Editing a helical minibinder against Mms2

The target is the E2 ubiquitin-conjugating protein Mms2 from Coemansia: MAKVPRNFRLLDELEKSEKGASDGSCTYGLERPEDDIFMVNWVGSILGPHNSLFQNRIYTLKLTCGENYPEVPPTVVFVTKINLGTVVGPDGTVDPKQLDVLNRWEPTSSHTLQSVLSGLRSLMSKDPYRKIPQPEEGSTYPAKKPDAAAACK

The starting binder is a 71-residue miniprotein: MSEEERKREKFARLLKIAIAIFEEFGDELDDEDLERLAEKIRRWIKKVKGEEFREEREKGQEVIERIERRQ

The site centers on a helix near the target's N-terminus, where greasy F8, L11 and L14 sit beside acidic D12, E15 and E18. Target loops add V4, P33, I37 and F38. The binder meets this surface with its first two helices and the loop between them. All structures and binding effects here are computed estimates that only experiments could confirm. Each mutant is made from the baseline, the best design so far, and compared with it.

We begin with W44->M in the binder's second helix, where the tryptophan packs against target L11 and E15 and hydrogen bonds to E15. The edit is predicted to impair binding, and we keep the tryptophan. The mutant cannot be placed reliably on the target, so there are no new contacts to read. Methionine presumably cannot replace a broad ring that also donates a hydrogen bond.

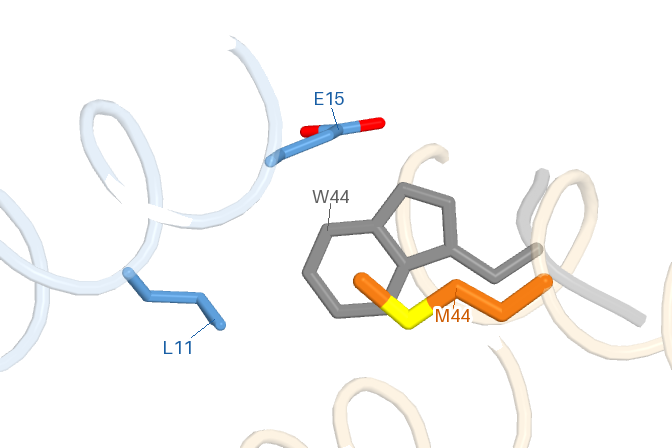
W44->M beside target L11 and E15, with the old side chain gray, the new one orange and target residues blue. Only one of the repeated predictions is pictured each time, with dashes for its possible hydrogen bonds; the discussion ignores those that don't recur across predictions.

R36->I, on the same helix, replaces an arginine lying against target F8. Computed binding is about level, and the baseline stands. Isoleucine makes no lasting contact with the target, which suggests that the arginine's packing is worth little.

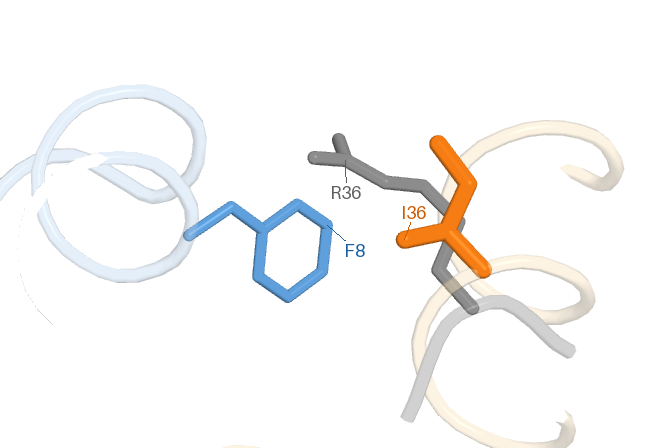
R36->I near target F8.

In the binder's connecting loop, L29->Y changes a leucine that touches target V4. This mutant comes out far ahead in the prediction and becomes the baseline. Tyrosine keeps V4 and also reaches target F8, while binder I21 picks up target N7. The larger ring probably fills out the hydrophobic patch around F8.

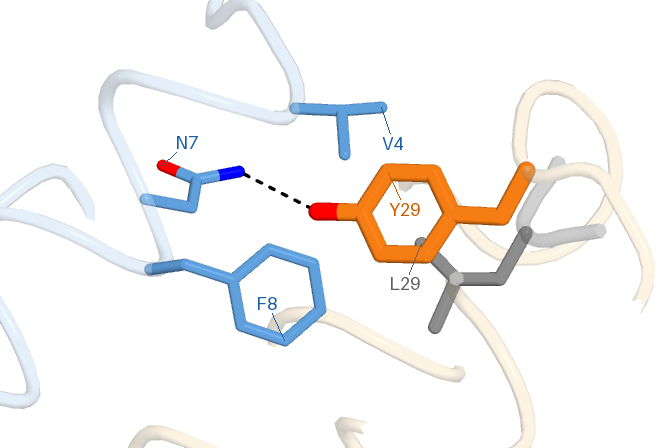
L29->Y with target V4, N7 and F8.

The next mutant combines R13->M, L14->W, I21->T and D33->E. Binder R13 rests on target P33, L14 on target L14 and E15, I21 on N7 and L11, and D33 on V4 and F8. Computed binding goes down, and the set is dropped. Methionine adds target E34, tryptophan finds no new partners, threonine hydrogen bonds to N7 while keeping L11, and glutamate shifts to P5. Binder K10 also loses target E18. No single edit can be blamed.

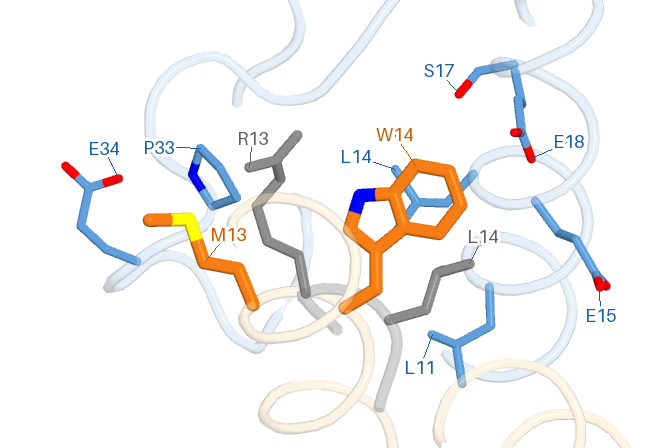
L14->W and R13->M with target L11, L14, E15, E18, P33 and E34.

R36->Y returns to the arginine on target F8. It is predicted to improve binding and is carried forward. Tyrosine stays on F8 and hydrogen bonds to target D12, while binder F25 and E28 gain contacts with the target's C-terminal tail. Unlike isoleucine, tyrosine has the reach and the hydroxyl to serve both an aromatic neighbor and an acidic one, which may explain the gain.

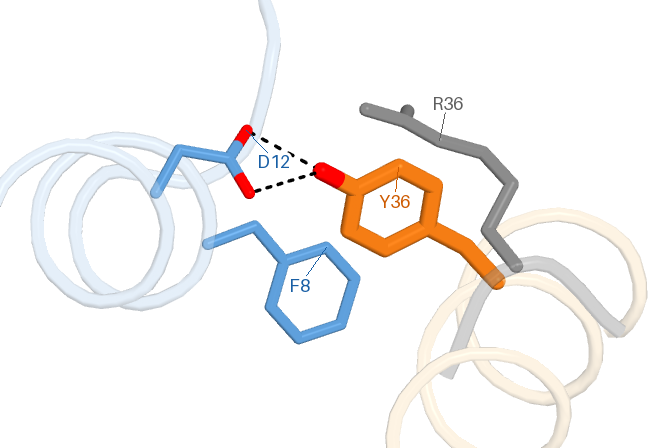
R36->Y with target F8 and D12.

One turn along, K40->F replaces a lysine that forms salt bridges with target D12 and E15. The edit is computed to be unfavorable, so the lysine stays. Phenylalanine packs on L11 and E15 without either bridge, binder I17 loses target L11, and some tail contacts disappear. A rigid ring may disturb the neighboring packing without making up for the lost charge pairs.

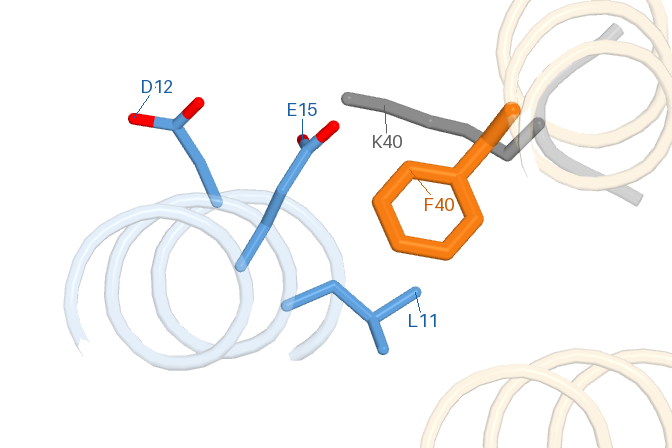
K40->F with target L11, D12 and E15.

K7->E reverses a charge early in the binder's first helix, at a residue with no persistent target contact. It is predicted to be harmless but no help, and is not kept. The glutamate is just as unengaged, and although binder K10 gains contacts with target E15, the position seems peripheral.

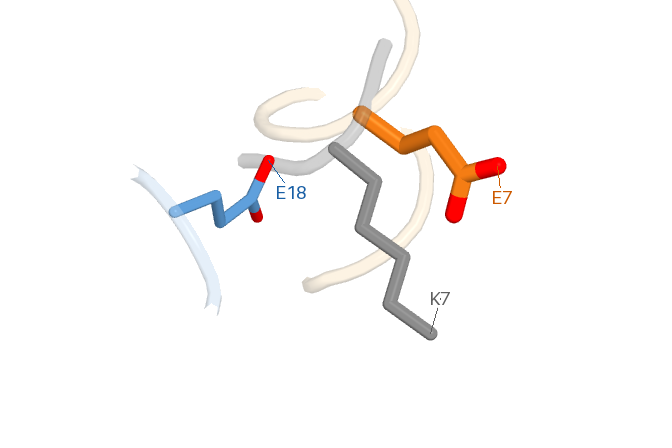
K7->E near target E18.

With E24->H we alter a first-helix glutamate that leans on target F38. The prediction hardly moves, and neither does the baseline. Histidine leans on F38 too, while binder K40 loses its bridge to target D12. This contact apparently does not depend on the acid.

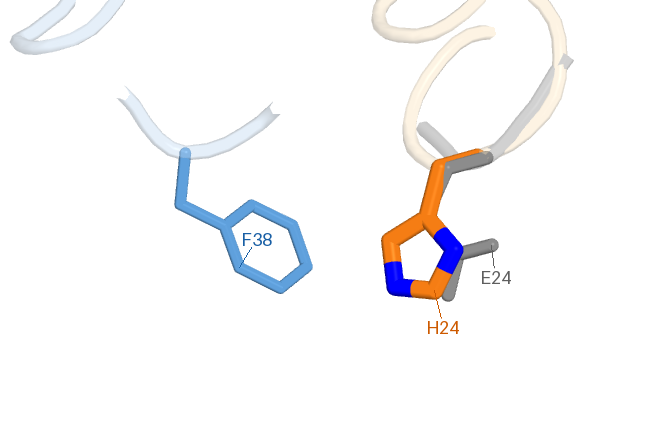
E24->H beside target F38.

Now F11->I, L14->F, F25->Q and L37->I go in together. Binder F11 grazes target E15 and E18, L14 packs on target L14 and E15, F25 covers F38 and tail residues A151 to K153, and L37 sits on F8. The mutant comes out far behind in the prediction and is discarded. At 11 the contact fades, at 14 the ring adds E18, at 25 the packing gives way to a hydrogen bond with N7, and at 37 F8 is retained. Binder I17 also loses target L11. Lost packing is a plausible cause, but the edits cannot be separated.

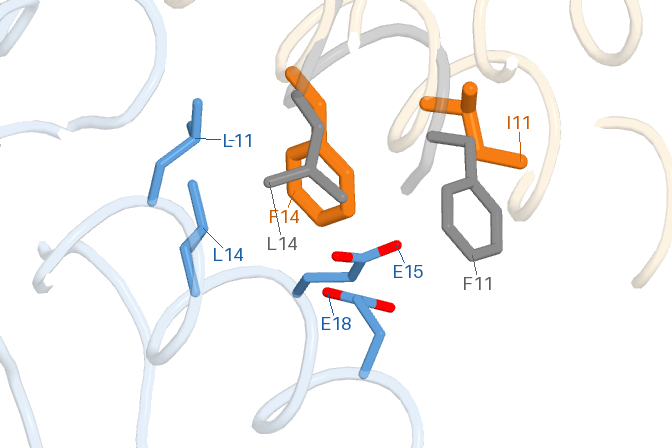
L14->F and F11->I with target L11, L14, E15 and E18.

A18->V enlarges a first-helix alanine that only brushes target L11. Computed binding goes down sharply, and alanine remains. Valine makes no more of L11, but binder F25 leaves the target's tail for K3, and binder Y29 and D33 pick up V4. The local contact does not explain the drop; perhaps the branched side chain crowds the binder's own helices and shifts the fit.

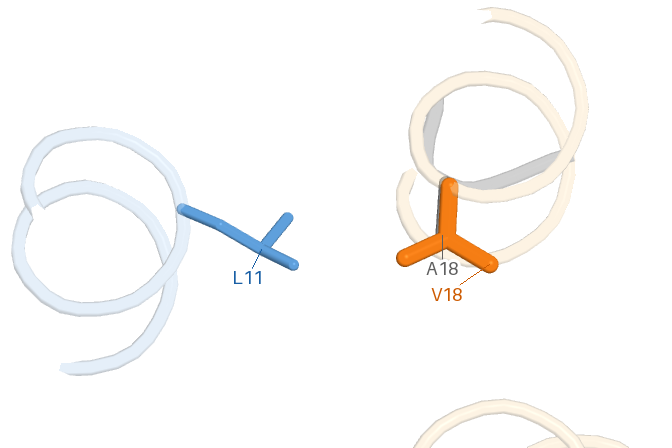
A18->V next to target L11.

Another mutant carries A18->N, E28->Q, Y29->Q and L37->F. In the baseline, A18 skims target L11, E28 has a backbone hydrogen bond to K153, Y29 packs on P5, F8 and K153, and L37 touches F8. The combination is predicted to be very harmful and is set aside. No trustworthy bound arrangement emerges. Enlarging A18 and removing the Y29 ring are both suspects given the earlier single edits, though neither is isolated here.

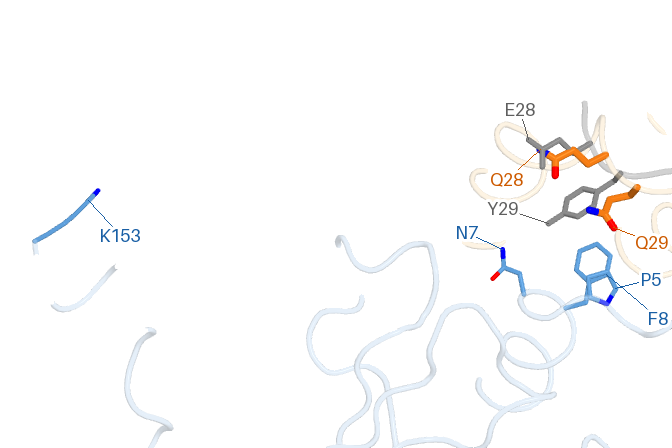
Y29->Q and E28->Q with target P5, N7, F8 and K153.

I17->W changes a first-helix isoleucine seated on target L11 and M39. It is computed to be strongly unfavorable, so we retain isoleucine. Tryptophan trades both partners for target L14, L30, P33 and I37, while binder R13 loses P33 and binder E24 loses F38. The ring is probably too large for the original seat, and its new contacts come at its neighbors' expense.

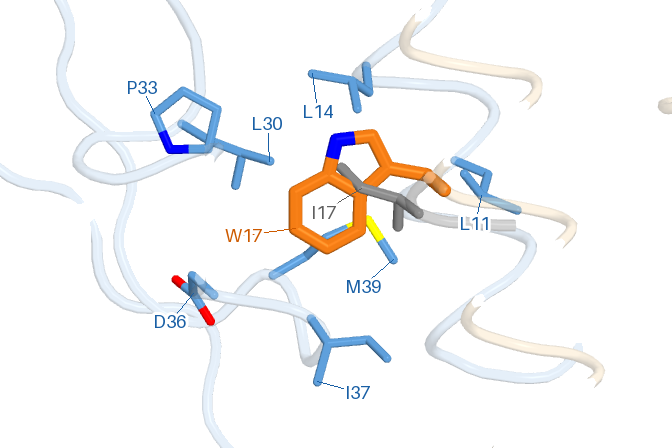
I17->W among target L11, L14, L30, P33, I37 and M39.

K10->H replaces a first-helix lysine that packs on target L14 and E18 and hydrogen bonds to S17 and the L14 backbone. Computed binding goes up, giving a new baseline. Histidine hydrogen bonds to the backbones of both target L14 and E15 and keeps E18, which binder K7 now touches too. A compact polar ring may hold this end of the target helix more precisely than a flexible lysine.

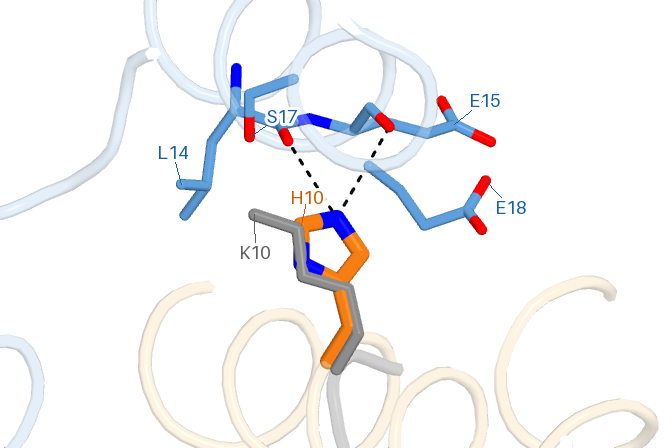
K10->H with target L14, E15, S17 and E18.

Next come F11->Y, F25->E, D33->E and K40->M. Binder F11 touches target E15, F25 covers F38 and the tail, D33 rests on P5 and F8, and K40 bridges to D12 and E15. Together they are predicted to be helpful, and all four are carried forward. Y11 keeps E15, E25 keeps F38 and hydrogen bonds to N7, E33 lies on M1 and P5, and M40 packs on F8 and L11. Binder Y36 gains target V4, while the tail contacts fall away. Flexible methionine may suit the greasy patch better than phenylalanine does, but the credit belongs to the group. Neither the tail contacts nor the K40 bridges appear essential.

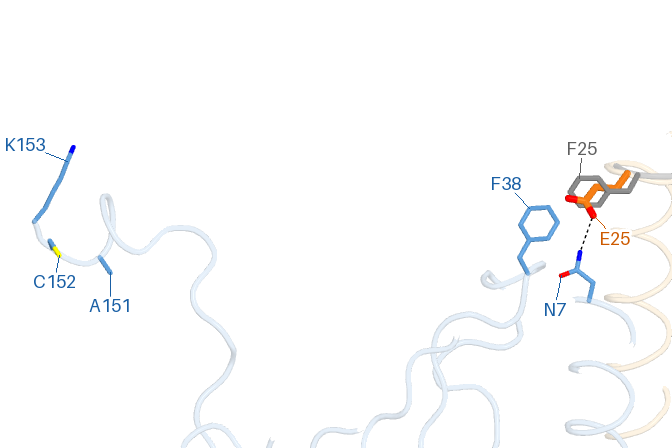
F25->E with target N7, F38, A151, C152 and K153.

K7->F revisits the binder lysine that now rests on target E18. Computed binding is essentially unchanged, and the lysine stays. The ring only grazes E18, again suggesting that little depends on this position.

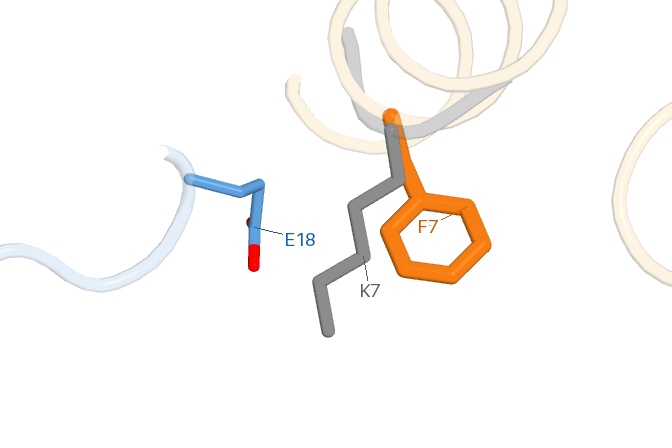
K7->F near target E18.

D30->S changes a binder loop aspartate with no stable target contact. It is predicted to be neutral and is not adopted. Serine stays clear of the target too. Binder Y29 gains a hydrogen bond to target N7 and Y36 packs on D12, with no evident benefit.

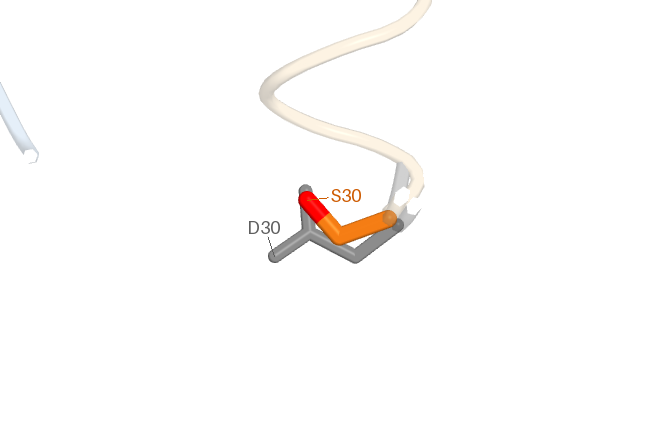
D30->S, with no target residue close enough to draw.

The best design carries K10->H, F11->Y, F25->E, L29->Y, D33->E, R36->Y and K40->M. It comes out far ahead of the start in the prediction, with a confidently modelled interface.

Its sequence is: MSEEERKREHYARLLKIAIAIFEEEGDEYDDEELEYLAEMIRRWIKKVKGEEFREEREKGQEVIERIERRQ

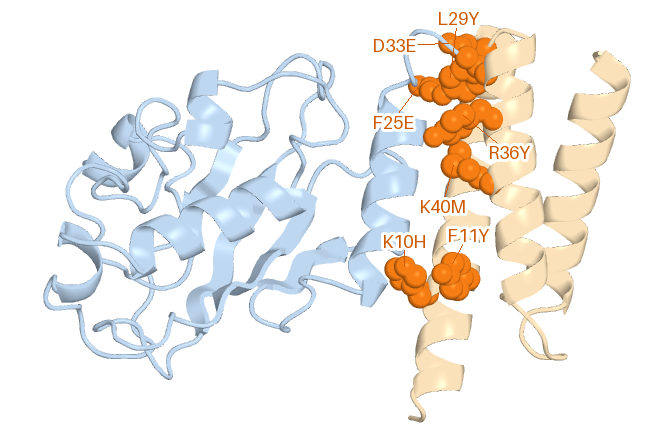
The final complex, with the target pale blue, the binder pale orange and side chains that differ from the start as orange spheres.

For this target, the predictions favor well-fitted cover for F8 and L11, with hydrogen bonds along the polar rim. Binder Y29 and Y36 supply aromatic packing on target F8, supported by L37 and M40, and Y36 also reaches target D12. Target L11 is covered by binder I17, I21, M40 and W44, whose ring also hydrogen bonds to target E15 alongside a salt bridge from binder R43. At binder position 10, histidine suits the backbone of target L14 and E15. Y11, E25, E33 and M40 are supported only as a set.

The predictions favor keeping the tryptophan at 44, a small alanine at 18 and a mid-sized aliphatic at 17, and they argue against a rigid ring at 40. Binder positions 7, 24 and 30 tolerate the changes tried but gain nothing from them. Extra bulk is best avoided where the fit already looks snug, even if it touches more of the target.